# Editing a minibinder against a FAS1 domain protein

The target, a FAS1 domain-containing protein from Pigmentiphaga: MRITHIPGVAAMVLALGLMSSMPAMSRNIVDTAATAGMFSSWLNAVREAGMEQALKSQGPYTVFAPSDEAFAKLPAAQRDALKDKETLVRVVKLHMAAGKILLKDAKEGTRIETEAGKTLTVHRKDRSLRLNEAEVLEPDVEVDNGVINVLDMVLFP

The starting design, a 67-residue minibinder: QSLEAQMEYLQMLFQQLKQIQEILNRLLKETSDPEEKRRIEKLNVRLFKIMIRIYKRYEELAEEAAQ

Structure prediction before any mutation:
């Protein structure tokens, strides 16, 4: 069986596919992180902490978003601690910094002040980039109202 | 290349990468070996960053086209 070439049909199919694939929408921190399909636990924590609207519409913010795999690694004691609302808010704020901070520009020992009132320390060793104990899996994902950095573990105070 | 041609290319590329992202998300859930999960995770986050860069470039071109 041979598929005959029909001029114009291929262009029509491609155009219809393109029209449905690039909707005009805001590229804020929350909506951008949602498109990846790997930050469900983080986004739920952000919502439960009451920070969703700030990360959608305010800023600029720099966030340090743990992956779903990072959340799966949480020890039982820390997972239980997040059931407390005050602790959840502090942890979510520990993953947020005011302003646009690009880790590519940060040197070893740089301290980043978080919304929790505590600092994170940048470590560069053997070409790995860490914030405290967490490895940065992908730095500097720039969005309209800030920056997303992906972490391999959840940071705790 | 024309502005419209560049935008069409970026849209097509974004769609292809979106399909790959969906495959990686499924593989990540199906894979049990910790080292393999880590490799898939790293690919997934790199793809995420690339896709966001493409979308931003498309938006820049769309703004230029509107002038």
């Amino acid at each position: 069986m041979r598929i005959t070439h029909i001029p114009g049909v291929a262009a029509m199919v491609l155009a219809l596919g393109l029209m449905s694939s690039m909707p005009a929408m805001s590229r804020n921190i929350v909506d951008t992180a949602a498109t990846a399909g790997m930050f469900s636990s983080w986004l739920n924590a952000v919502r439960e902490a009451g920070m969703e609207q700030a990360l959608k519409s305010q800023g600029p913010y720099t966030v340090f978003a743990p992956s779903d795999e990072a959340f799966a690694k949480l020890p039982a004691a820390q997972r239980d601690a997040l059931k407390d609302k005050e602790t959840l808010v502090r942890v979510v704020k520990l993953h947020m910094a005011a302003g646009k901070i690009l880790l590519k520009d940060a040197k070893e020992g740089t301290r980043i002040e978080t919304e929790a009132g505590k600092t994170l320390t940048v470590h560069r060793k053997d070409r790995s980039l860490r914030l405290n104990e967490a490895e940065v899996l992908e730095p500097d994902v720039e969005v309209d109202n800030g920056v997303i950095n992906v972490l391999d573990m959840v940071l705790f105070p | 290349q024309s502005l419209e041609a560049q935008m069409e290319y970026l849209q097509m590329l974004f769609q292809q990468l979106k399909q790959i992202q969906e495959i990686l998300n499924r593989l990540l859930k199906e894979t049990s070996d910790p080292e393999e999960k880590r490799r898939i995770e790293k690919l997934n986050v790199r793809l995420f960053k690339i896709m966001i860069r493409i979308y931003k470039r498309y938006e820049e071109l769309a703004e230029e086209a509107a002038q």

Two binder helices meet a site that includes the target's loop from Ser20 to Arg27, a largely nonpolar patch around Ala36, Met38, Phe39 and Val141, and an acidic flank bearing Glu69, Glu135 and Glu138. Every structure and outcome here is a computed prediction, with no laboratory measurement behind it. Each step edits the best design so far, called the reference.

## Step 1: E41D

The E41D change is predicted to hurt binding severely. On helix 2, Glu41 hydrogen-bonds to target Ser67 and lies against Glu69 and Leu137. The shorter aspartate no longer reaches Leu137, and binder Lys42 loses its salt bridge to target Glu135. The charge is unchanged, so reach probably matters.

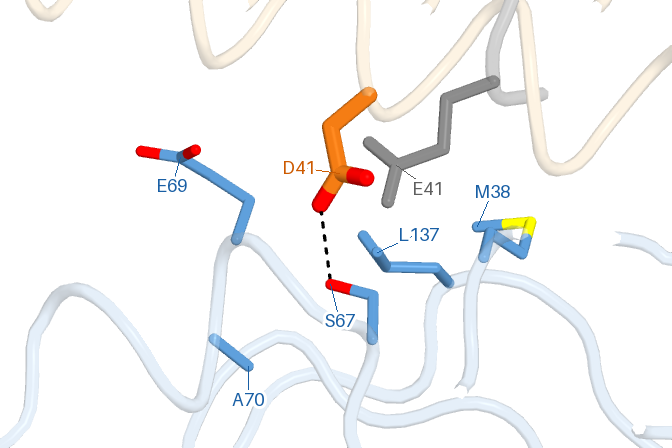
E41D near target Ser67, Glu69 and Leu137, with the old side chain gray, the new one orange and target residues blue. These views use one predicted model apiece and draw its polar contacts as dashes; only those that persist from model to model count as bonds in the text.

## Step 2: N44M and M51R

Following N44M and M51R, the binder is predicted to bind more strongly, and this design becomes the reference. Both edits lie on helix 2. Methionine gives target Met38 a greasier neighbor than asparagine did. Arg51 hydrogen-bonds to the target's Thr35 backbone, whereas Met51 had no stable partner, though binder Lys18 gives up its own bond there. Either edit could supply the gain.

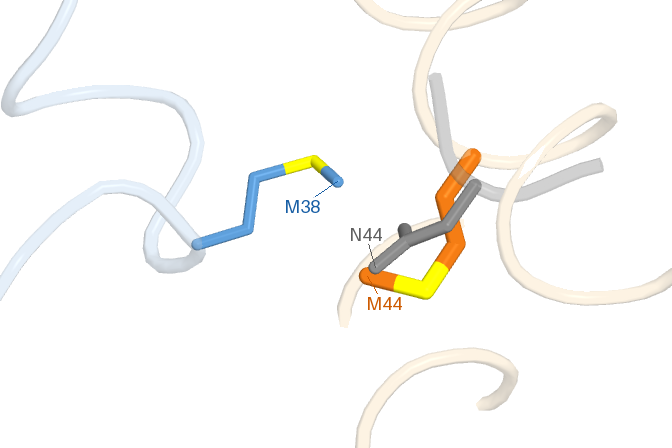
N44M beside target Met38.

## Step 3: F14T and I52N

Swapped into the reference, F14T and I52N impair predicted binding. On helix 1, Thr14 loses phenylalanine's contact with target Met22 and Pro23. On helix 2, Asn52 hydrogen-bonds to target Arg27 and the Glu142 backbone but leaves Thr32, and the binder shifts. The new polar bonds apparently cannot repay the lost nonpolar contact.

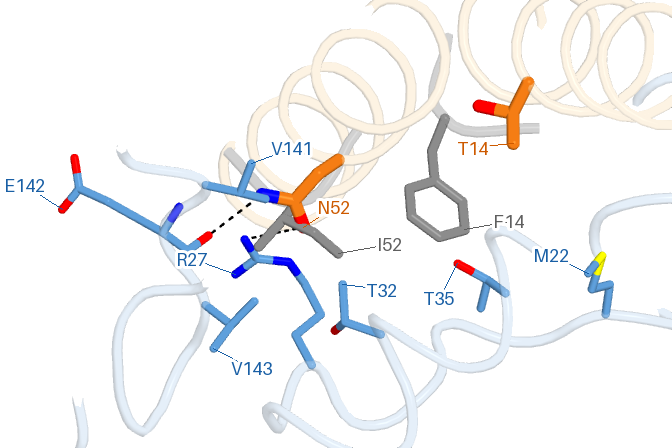
I52N and F14T with target Met22, Arg27, Thr32, Val141 and Glu142.

## Step 4: E41I and R51F

The E41I and R51F changes are predicted to hurt binding. Ile41 still touches target Glu69 but loses Ser67 and Leu137, while Phe51 merely rests against target Thr35. The binder moves, and its Lys18 and Gln21 bond to the Thr35 backbone instead. Neither new side chain can hydrogen-bond, a plausible cost at either position.

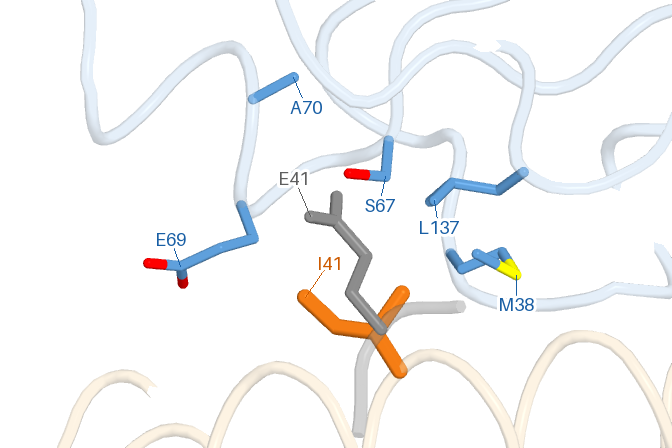
E41I near target Ser67, Glu69 and Leu137.

## Step 5: Q21D

Following Q21D, the modelled binding is weaker. Gln21, on helix 1, lies against target Ala36 and hydrogen-bonds to its backbone. Aspartate only grazes that residue, probably because it is shorter and has no hydrogen to donate to a backbone carbonyl.

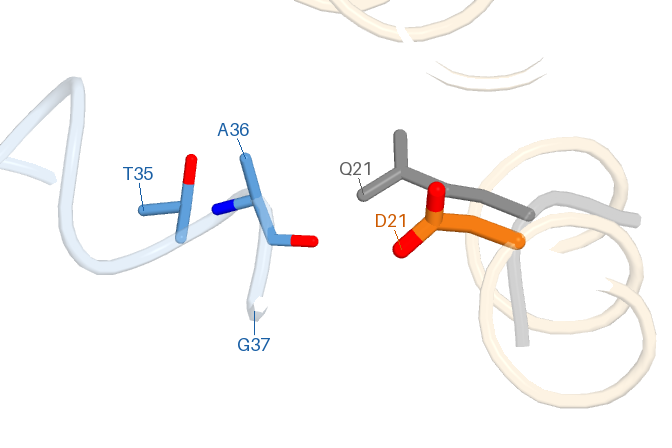
Q21D beside target Thr35, Ala36 and Gly37.

## Step 6: Q11A and R38H

Swapped into the reference, Q11A and R38H boost predicted binding, and both are carried forward. On helix 1, Ala11 keeps glutamine's contact with target Met22 and adds Ser21. On helix 2, Arg38 formed salt bridges with target Glu135 and Asp152 but sat near positively charged Lys73, whereas His38 simply hydrogen-bonds to Glu135. A closer fit, relief of repulsion, or both may be responsible.

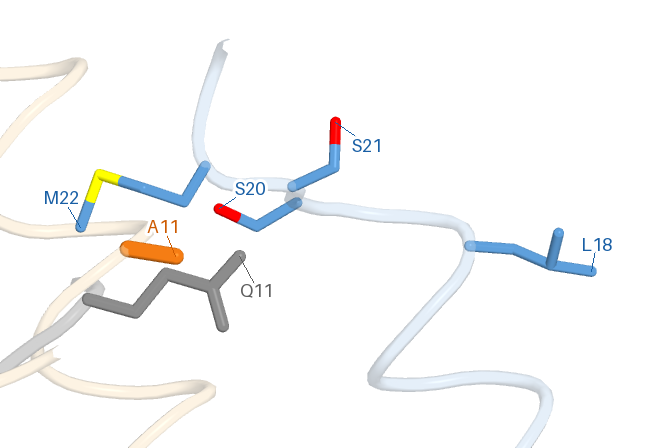
Q11A beside target Ser21 and Met22.

## Step 7: Y58L

The Y58L change is predicted to hurt binding. Tyr58, late in helix 2, rests against target Met22, but leucine finds no lasting contact. The binder shifts, and its Gln15 and Tyr55 lose backbone hydrogen bonds to target Ser21 and Pro23, respectively. The aromatic ring may help hold this loop in place.

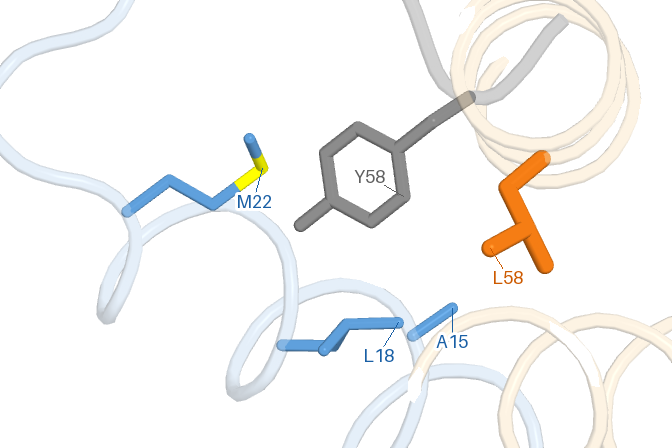
Y58L near target Leu18 and Met22.

## Step 8: E8A and M12A

Following E8A and M12A, the binder is expected to bind about as strongly as before, so the reference stands. Both original residues, early in helix 1, only brush the target around Ser20. Ala8 now meets target Gly17 and Ala12 grazes it, suggesting a periphery that contributes little.

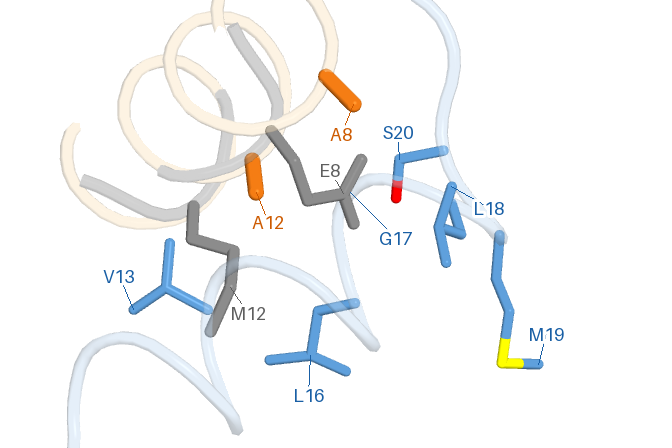
E8A and M12A beside target Gly17, Met19 and Ser20.

## Step 9: F14G and R51N

Swapped into the reference, F14G and R51N impair predicted binding. Gly14 has no side chain to cover target Met22 and Pro23, and may loosen its helix. Asn51 bonds to target Thr35, though without arginine's backbone bond. The binder shifts, and its His38 and Lys42 release target Glu135. As in step 3, the ring at position 14 is a suspect, but it is not tested alone.

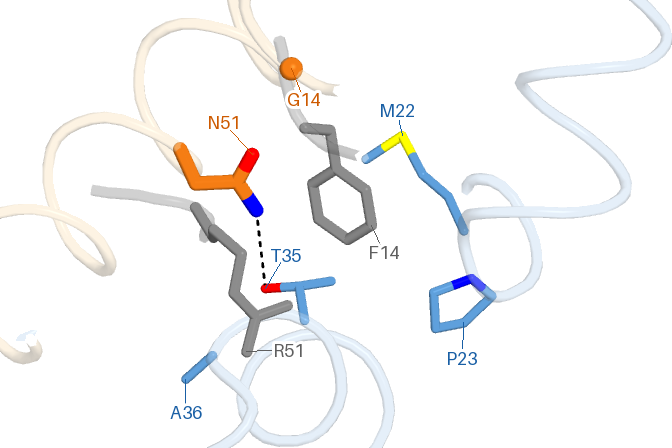
R51N and F14G with target Met22, Pro23 and Thr35.

## Step 10: E8A

The E8A change alone is roughly neutral for predicted binding and is not retained. Glu8 only skims target Met19 and Ser20, and alanine makes no consistent contact. Binder Gln15 also loses its bond to the target's Ser21 backbone, at no evident cost.

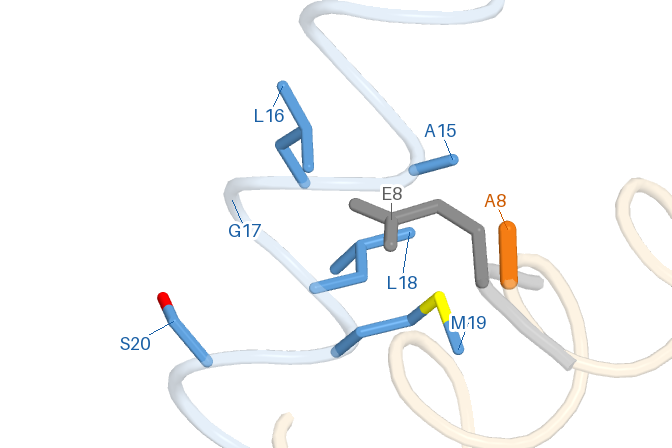
E8A near target Met19 and Ser20.

## Step 11: F48N and Y55H

Following F48N and Y55H, the binder is predicted to bind far more weakly. In the reference, helix 2 sets Phe48 among target Thr32, Ala36, Phe39 and Val141, while Tyr55 lies along Met22, Met25 and Arg27 and hydrogen-bonds to that loop's backbone. With smaller, more polar replacements, the binder cannot be placed reliably at all. At least one of these rings is probably an anchor.

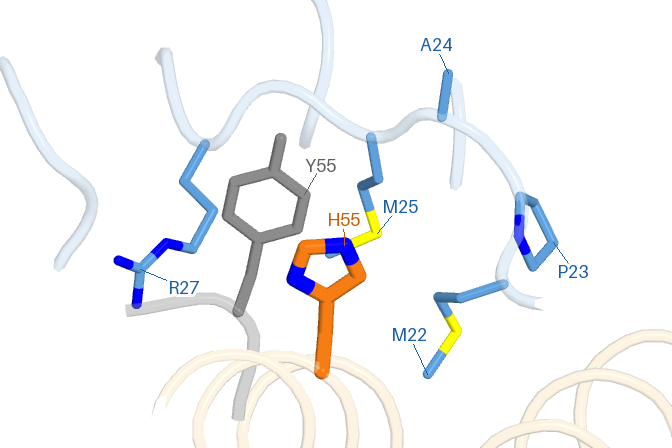
Y55H with target Met22, Pro23, Met25 and Arg27.

## Step 12: E8D and E59D

Swapped into the reference, E8D and E59D do not appreciably alter predicted binding, and neither is kept. Asp8 loses a marginal contact. On helix 2, Asp59 preserves glutamate's salt bridge with target Arg27, whose long, flexible side chain can presumably accommodate either acid.

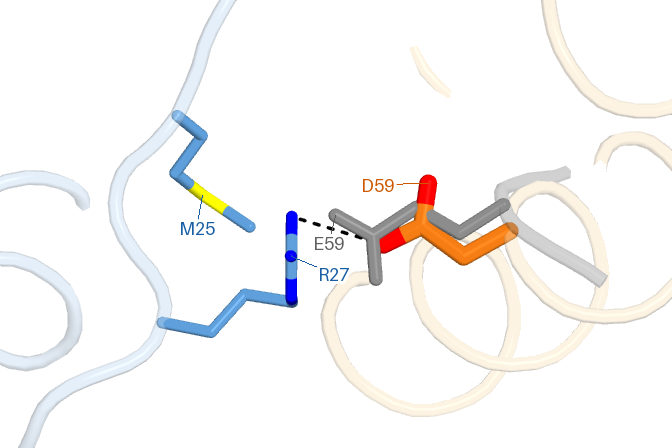
E59D beside target Met25 and Arg27.

## Step 13: Q21E and R51E

The Q21E and R51E changes are predicted to hurt binding badly. Glu21 still touches target Ala36 but loses the backbone hydrogen bond, and Glu51 loses hold of target Thr35, where binder Lys18 bonds instead. Backbone carbonyls accept hydrogen bonds, so replacing donors with carboxylates is a likely cause.

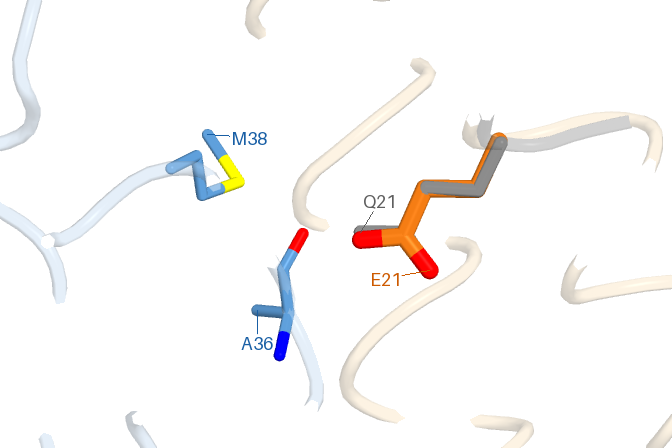
Q21E near target Ala36 and Met38.

## Step 14: E41Q

Following E41Q, the computed binding is about as strong as before, and the reference keeps glutamate. Glutamine preserves the hydrogen bond to target Ser67 and the contacts with Glu69 and Leu137. Read alongside step 1, this suggests that length and a polar tip matter more here than charge.

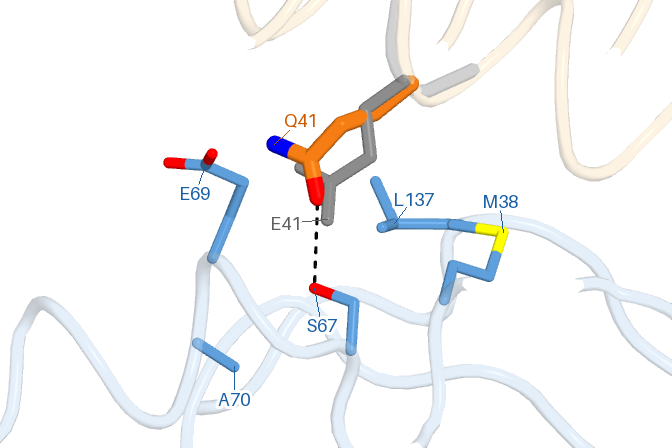
E41Q near target Ser67, Glu69 and Leu137.

## Step 15: L10F and A11G

Swapped into the reference, L10F and A11G impair predicted binding. On helix 1, Leu10 only brushed target Met22, and Phe10 has no regular partner. Gly11 loses alanine's snug fit against target Ser21 and Met22, and binder His38 releases target Glu135. The missing methyl group and glycine's flexibility are plausible causes, though Phe10 may contribute.

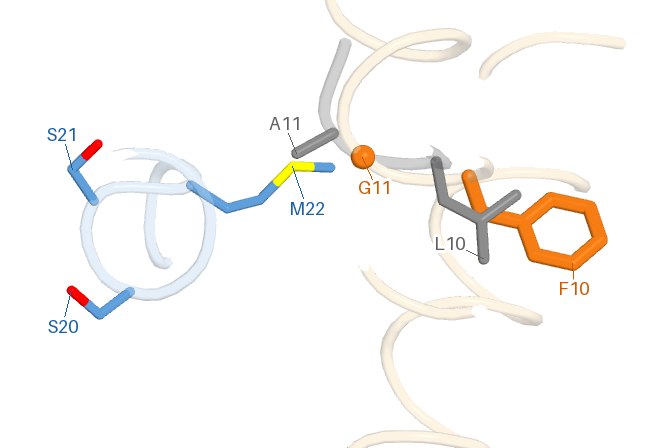
A11G and L10F beside target Ser20, Ser21 and Met22.

## Step 16: K42N

The K42N change is predicted to hurt binding. On helix 2, Lys42 lies across target Leu137 and forms a salt bridge with Glu135. Short, neutral asparagine scarcely reaches Leu137, and the Glu135 links from both this position and binder His38 disappear. This acidic flank seems to suit a long cation here.

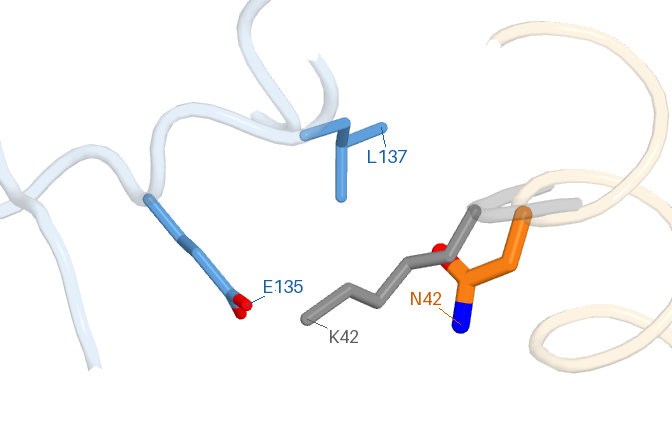
K42N beside target Glu135 and Leu137.

## Step 17: E41P

Following E41P, the binder is predicted to bind much more weakly. Proline touches target Glu69 but loses Ser67 and Leu137. Binder Leu28 and Lys37 also part from Glu69, and His38 from target Glu135. Lacking a backbone NH, proline may distort helix 2, spreading the damage beyond its own position.

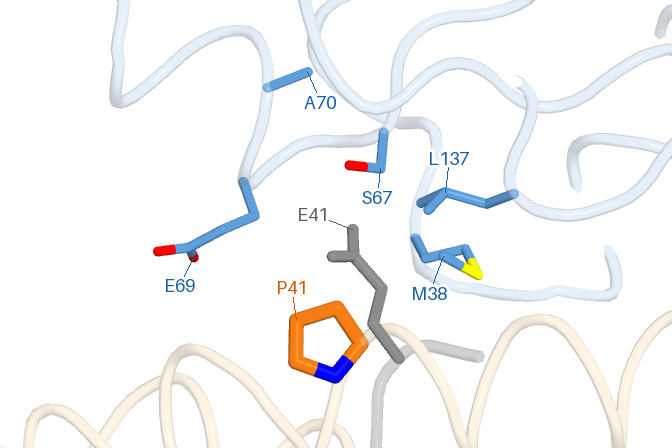
E41P near target Ser67, Glu69 and Leu137.

## Step 18: V45A

Swapped into the reference, V45A boosts predicted binding and is kept. On helix 2, alanine retains valine's contacts with target Leu137 and Val150 but gives up Met38 and Glu138. Meanwhile, binder Phe48 reaches target Ile148, and Gln21 adds a bond to the target's Thr35 backbone. The smaller residue, which also favors helices, may let the binder settle closer.

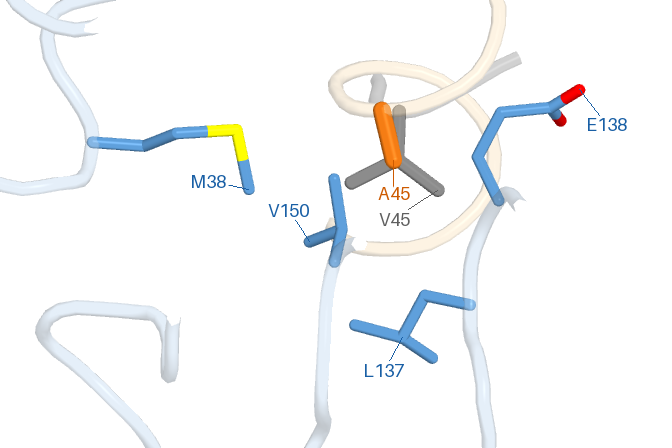
V45A among target Met38, Leu137, Glu138 and Val150.

## The resulting design

The best design overall comes from step 18 and carries Q11A, R38H, N44M, V45A and M51R. It is predicted to bind far more strongly than the starting design, with a confidently modelled interface.

Its sequence: QSLEAQMEYLAMLFQQLKQIQEILNRLLKETSDPEEKHRIEKLMARLFKIRIRIYKRYEELAEEAAQ

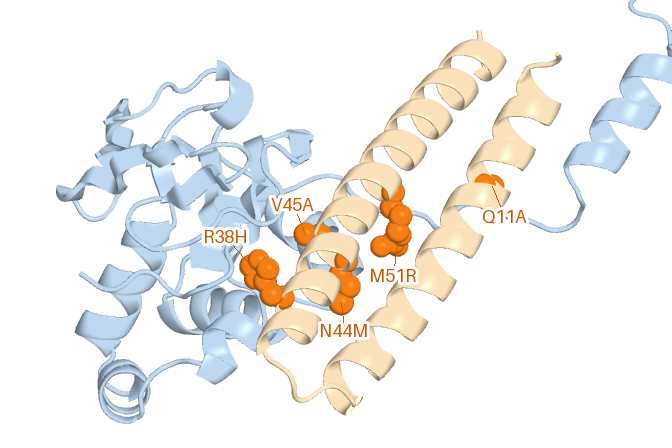
The final complex, with the target pale blue, the binder pale orange and side chains that differ from the start as orange spheres.

## What this target wants

The predictions favor a nonpolar center on the binder, with Phe48 and Ile52 against target Thr32 and Val141, Met44 beside target Met38, and a small alanine at position 45. Around the target's Met22 loop, they favor aromatic rings at binder positions 14, 55 and 58 and alanine at 11. Of these, only positions 45 and 58 are tested singly.

Around that center, the models prefer long polar side chains. Binder Gln21 and Arg51 serve as hydrogen-bond donors to the target backbone at Thr35 and Ala36, glutamate or glutamine at 41 reaches target Ser67 and Leu137, and Lys42 pairs with target Glu135, helped by His38. Binder position 59 appears to accept either acid, and positions 8 and 12 seem tolerant.

The predictions argue against acids facing the target's Thr35 and Ala36 backbone, shorter side chains at binder positions 41 and 42, smaller replacements for the interface rings, and proline or glycine within the contacting helices.